# Shaping a nanobody against a DUF4158 protein

A lone phenylalanine offers the only aromatic ring in a mostly helical site on the target, a DUF4158 domain-containing protein from Alphaproteobacteria. All structures and binding effects here are model predictions, and experiments might show something different.

Target sequence, possibly one domain of the protein: MTELIPEEIETLRMVAGQVPRRTGVVQMICLMQLTAFGFCTPEEPPRLTPLGVEQLEASTGTVDFLSRRQS

Starting nanobody: EVQLVESGGGLVQPGGSLTLSCAASGFTTPPLFAAWYRQAPGKKRELVAGVNSGGTAKYMDSVKGRFTISRDNAKNSVYLQMNSLRAEDTAVYYCAAVAANSYGRPEKYWGQGTLVTVSS

Modelled complex:
């Protein structure tokens, strides 16, 4: 089970384009971890991998288009 | 079997120093990412510092200039040097690492935590 703190989850959302990009040391540390998991690509700008999409859904309870199908 | 074991916590006076150690065992390759977190009583666990496999280290603003994260891949260990300690640094400190599990997939591992108390 992957335990991410709220800042790490927010960074996943930022990479996904769900929230505005923020620059700051918190996001940089979080991005290093997410890249190590293989959730984000190492390039600039980073992109979500398929595993990253799965983790984002697990951490945030599904984005609007997916939750419509599941509810 | 993969384990992280922290050591080095204790009671220290303001302005003092401590070195926390995190020994990783059972890993087949060095961790891809390692970090120290801390959790003060009644607060959420927060990031302190992180380091990637390439040795790039980043620090929360509250500890920048006072704390140094480092790693020794030969000893499979991660360290947090804490200098100029303040009362607000009092917390349980946790080591975490992202490394391949027994199936070769990246997974996050946590240590048990080591208490740091900064008090006169």

Numbering is sequential along each chain and follows no antibody scheme. Each step modifies the running best, initially the starting nanobody.

1. K58F+V98T+E107W: keep or toss, binding-wise? Toss; predicted binding worsens. The replacements put aromatic rings in place of charges in the binder's CDR2 and CDR3 loops and make its position 98 more polar. Neither design can be placed reliably on the target, so contacts cannot explain the loss.

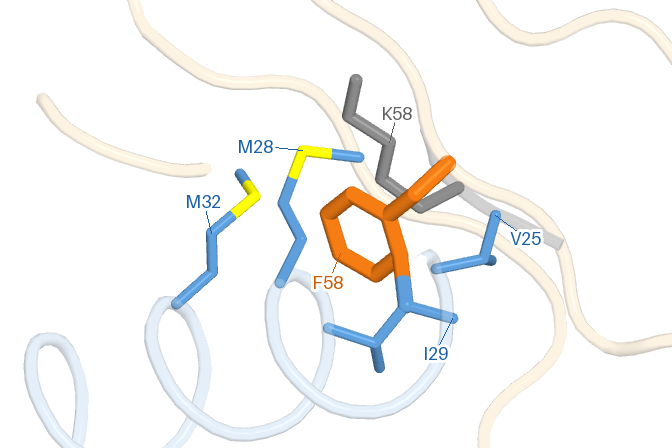
K58F near target Val25, Met28, Ile29 and Met32, with the old side chain gray, the new one orange and target residues blue. Only one of the repeated predictions is pictured each time, with dashes for its possible hydrogen bonds; the description keeps to bonds found in a majority of the models.

2. Does A100P weaken or strengthen the association with the target? It is predicted to strengthen it, and the variant becomes the running best. The binder now adopts a defined pose, although Pro100 in CDR3 makes no consistent target contact. Proline restricts the backbone, so it may help by holding the loop in a useful shape.

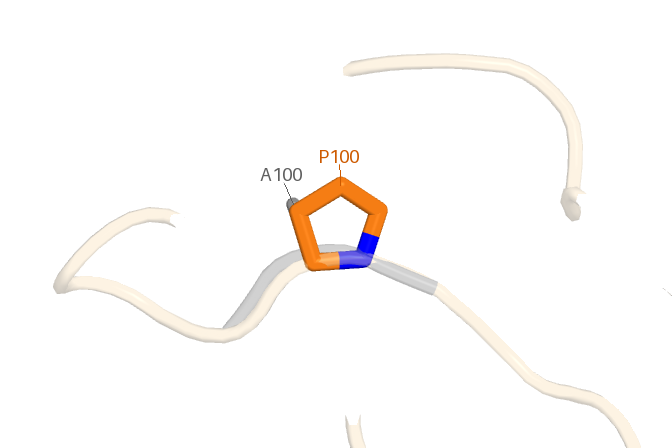
A100P, with no target residue close enough to draw.

3. Does K108R make this a better binder? Yes, a far better one by prediction, and the replacement is carried forward. In CDR3, Lys108 forms a salt bridge with target Glu8, hydrogen-bonds to target Gln33 and rests against target Phe37. Arginine keeps all this, adds a hydrogen bond to the backbone of target Glu3, and packs against target Ile5 and Gln33. Its broad guanidinium group can serve several partners at once, which probably outweighs the lost hydrogen bond from binder Tyr37 to target Glu8.

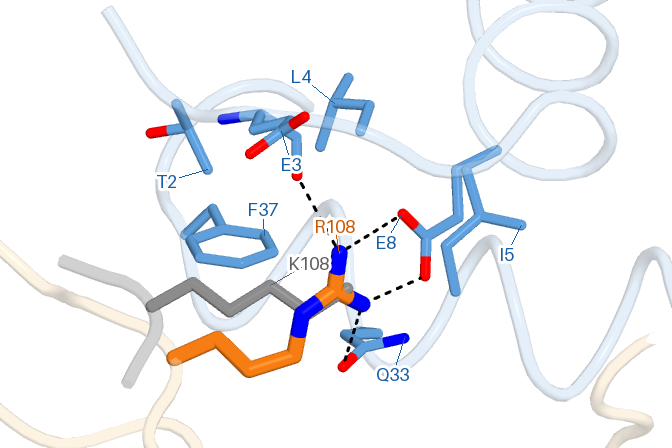
K108R among target Glu3, Ile5, Glu8, Gln33 and Phe37.

4. How does L32I stack up against the running best? Behind it in computed binding. Either side chain at this CDR1 position touches target Ala36, and binder Tyr37 even regains its hydrogen bond to target Glu8. The contacts leave the decline unexplained.

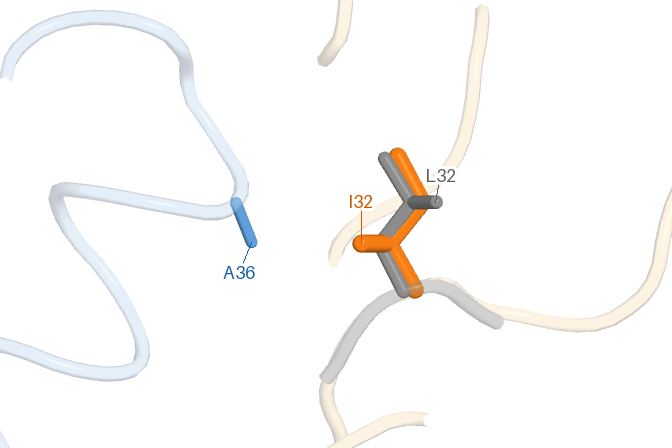
L32I beside target Ala36.

5. Does F33Y bring about stronger binding? No, modelled binding weakens. Phe33 in CDR1 lies against target Ile29, Met32 and Gln33, whereas tyrosine loses touch with Ile29. The added hydroxyl may shift the ring on this largely nonpolar patch. New contacts from binder Lys58 to target Met32 and binder Met60 to target Ile29 do not appear to compensate.

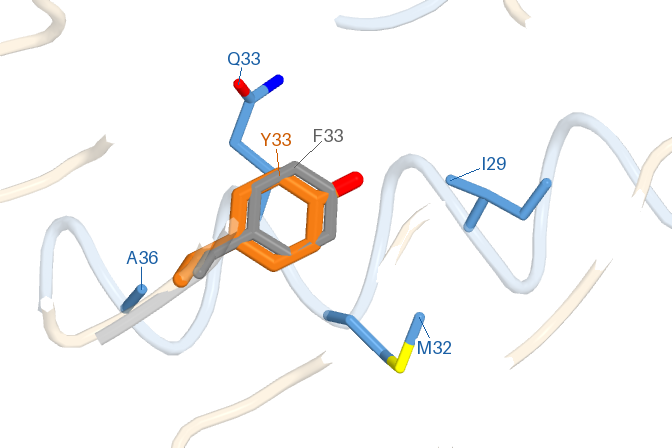
F33Y with target Ile29, Met32, Gln33 and Ala36.

6. R108L: keep or toss? Toss; predicted binding worsens sharply, and the binder no longer has a reliable pose. Leucine's side chain cannot make arginine's salt bridge to target Glu8 or its hydrogen bonds to target Glu3 and Gln33, which suggests that this polar network anchors the binder.

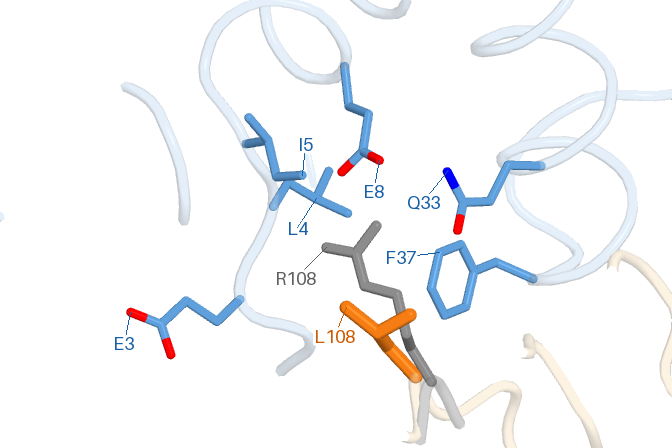
R108L, laid onto the earlier design's pose, near target Glu3, Glu8, Gln33 and Phe37.

7. Does F33W weaken or strengthen the association? It weakens it greatly in the model. Tryptophan retains the contacts with target Ile29, Met32 and Gln33 and adds a hydrogen bond to Gln33. Binder Tyr37 also bonds to target Glu8, and binder Thr56 reaches target Met32. However, binder Arg108 stops packing against target Gln33, so the larger ring may disturb the arrangement around this shared partner.

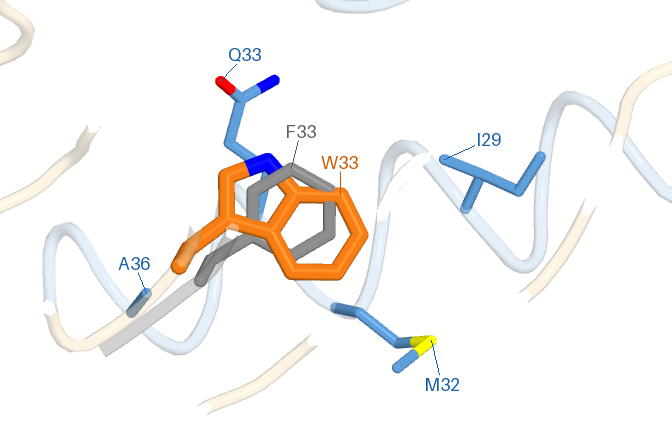
F33W with target Ile29, Met32, Gln33 and Ala36.

8. Does F33M+V51Y+P106T make this a better binder? No, it is expected to be a far worse one. Binder Met33 misses target Ile29, and binder Arg108 again loses its packing against target Gln33. Position 51 in CDR2 still only grazes target Met32, while position 106 in CDR3 still meets target Phe37. Removing the phenylalanine is a plausible cause, but the three effects cannot be separated.

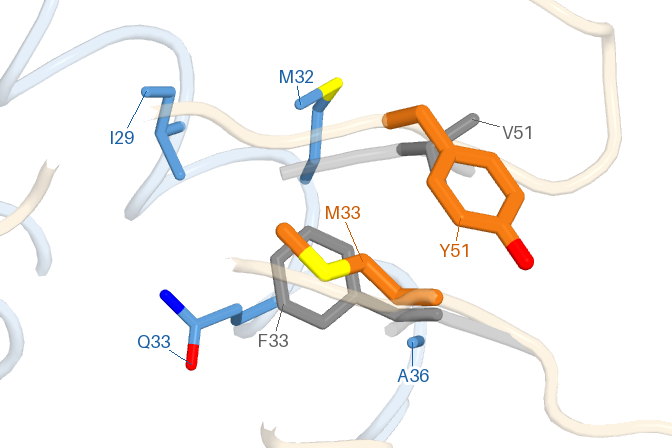
F33M and V51Y with target Ile29, Met32, Gln33 and Ala36.

9. How does L32W compare with the running best? It falls behind on predicted binding. Like leucine, the much larger tryptophan contacts only target Ala36. The contacts show no cause, but together with step 4 the result suggests that leucine's shape suits this spot in CDR1.

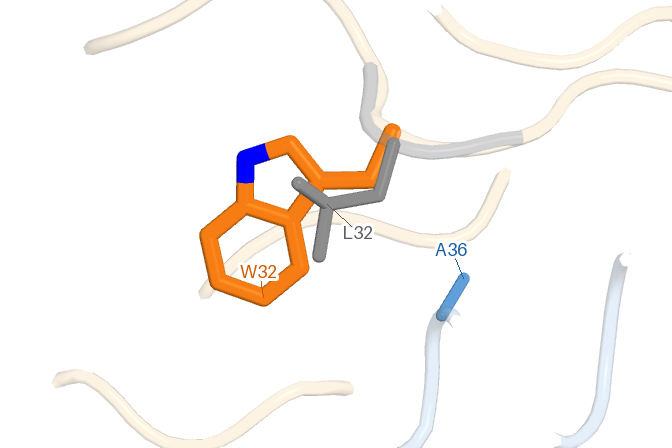
L32W beside target Ala36.

10. Does V51L bring about stronger binding? No; computed binding roughly matches the running best, so Val51 stays. Both side chains merely brush target Met32, which probably leaves an extra carbon little to contribute.

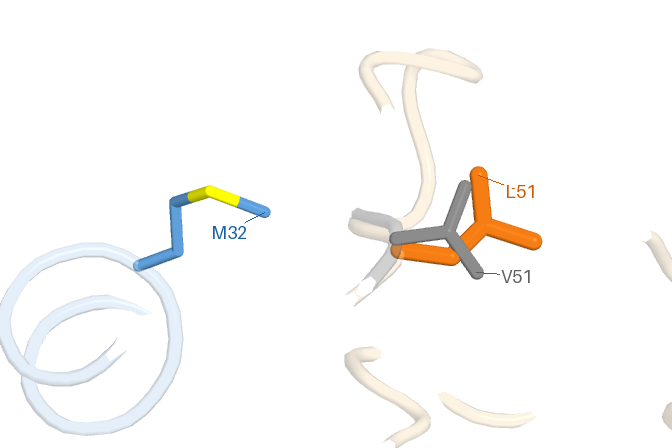
V51L near target Met32.

11. K58Q+Y59E+P106K: keep or toss? Keep; predicted binding improves, and all three replacements join the running best. In CDR2, Lys58 touches only target Ile29, whereas Gln58 spreads across target Met28, Ile29 and Met32. Binder position 59 remains at the fringe, and binder Lys106 takes over proline's contact with target Phe37. Elsewhere, binder Tyr37 hydrogen-bonds to target Glu8, while binder Thr56 and Met60 meet target Met32 and Ile29, respectively. Neutral glutamine may suit this hydrophobic patch better than lysine, though no single replacement can claim the gain.

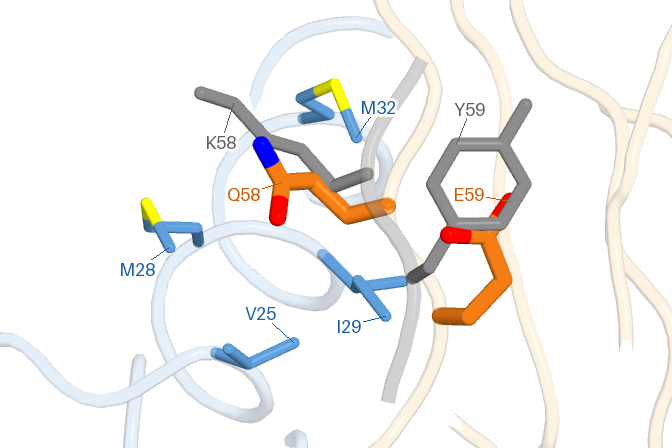
K58Q and Y59E with target Val25, Met28, Ile29 and Met32.

12. Does L32E+Q58I+V98H weaken or strengthen the association? It is predicted to weaken it severely. Binder Glu32 puts a charge against nonpolar target Ala36, and binder Ile58 keeps glutamine's partners. In CDR3, Val98 nestles among target Gln33, Ala36 and Phe37, but histidine loses Ala36. Binder Thr56 also leaves target Met32. A poorer match around target Ala36 could be responsible, although none of the replacements is tested alone.

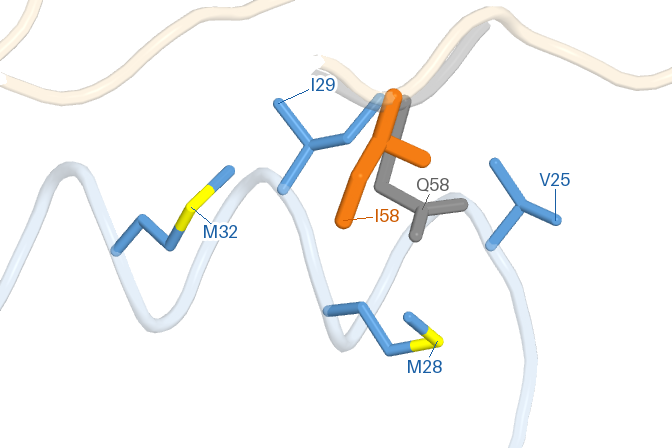
Q58I with target Val25, Met28, Ile29 and Met32.

13. Does R108K make this a better binder? No, the model makes it a worse one. Lysine preserves the salt bridge to target Glu8, the hydrogen bond to target Gln33 and the contact with target Phe37. It gives up the bond to the target's Glu3 backbone and the packing against Gln33. As in step 3, arginine seems to offer more than charge.

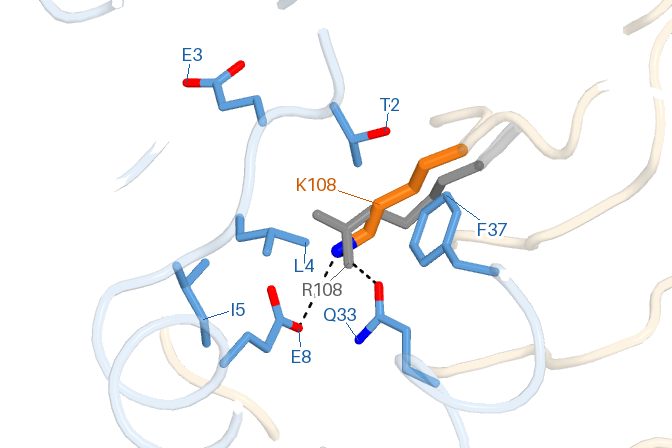
R108K among target Glu3, Ile5, Glu8, Gln33 and Phe37.

14. How does E59F stack up against the running best? Behind it in expected binding. Binder Glu59 skims target Val25 and Ile29, and phenylalanine skims only Val25. Binder Met60 gains target Val25, but binder Tyr37 loses target Ile5 and Glu8, and binder Thr56 loses target Met32. The cost may therefore be indirect, arising from a shift in how the binder sits.

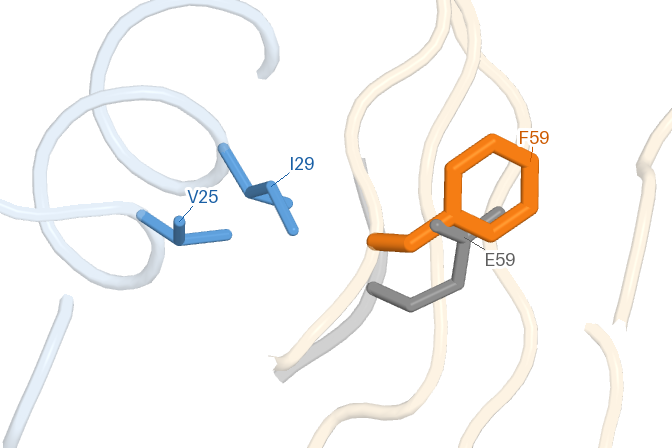
E59F near target Val25 and Ile29.

15. Does Q58A+E59Y+K106P bring about stronger binding? No, predicted binding is much weaker. Binder Ala58 keeps target Ile29 but loses Met28 and Met32, and binder Met60 slips off target Ile29. Binder positions 59 and 106 revert to their original residues with unchanged contacts. The variant thus differs from the step 3 design only by alanine for lysine at 58. Since this drop exceeds the gain in step 11, a longer side chain there probably matters.

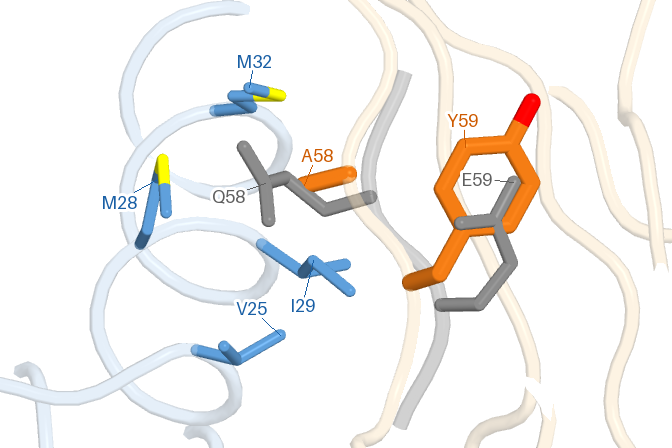
Q58A and E59Y with target Val25, Met28, Ile29 and Met32.

16. V98Y: keep or toss? Toss; computed binding is far worse, and no dependable pose remains. Valine fits against target Gln33, Ala36 and Phe37, in a space that is probably too tight for tyrosine. The histidine variant in step 12 is consistent with that reading.

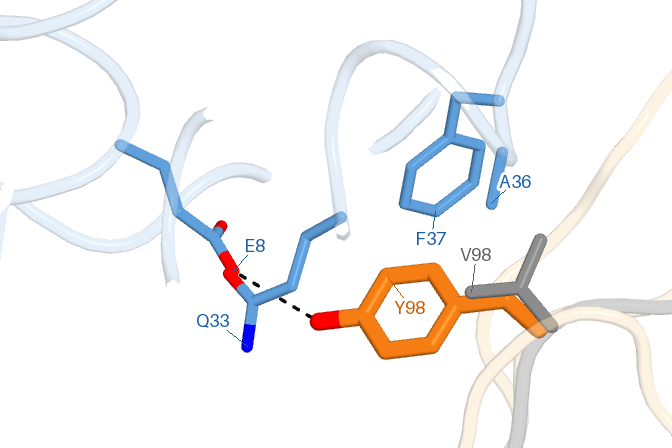
V98Y with target Glu8, Gln33, Ala36 and Phe37.

The overall best is the design from step 11, which carries K58Q+Y59E+A100P+P106K+K108R and is predicted to bind far better than the start, with a confidently modelled interface.

Final sequence: EVQLVESGGGLVQPGGSLTLSCAASGFTTPPLFAAWYRQAPGKKRELVAGVNSGGTAQEMDSVKGRFTISRDNAKNSVYLQMNSLRAEDTAVYYCAAVAPNSYGRKERYWGQGTLVTVSS

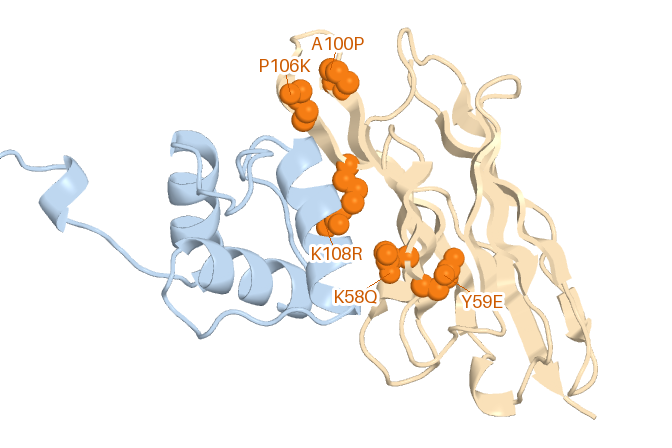
The final complex, with the target pale blue, the binder pale orange and side chains that differ from the start as orange spheres.

For this target, the predictions most clearly favor arginine at binder position 108, where it links the target's Glu3 backbone, Glu8, Gln33 and Phe37. Along the helical face they favor closely fitting nonpolar side chains: binder Leu32 against target Ala36, binder Phe33 across target Ile29, Met32 and Gln33, and compact binder Val98 beside target Phe37. They also favor binder Pro100, possibly for loop shape, and binder Gln58 over the target's methionine-rich patch, at least alongside binder Glu59 and Lys106. The binder's framework residues Tyr37, Leu47 and Met60, with Asn52 and Thr56 in CDR2, complete the interface.

The predictions argue against removing the charge at binder position 108, adding bulk at 32, 33 or 98, putting phenylalanine at 59 and, less certainly, trimming 58 to alanine. They also caution against judging a replacement by added hydrogen bonds, since several variants gain them and still fall behind.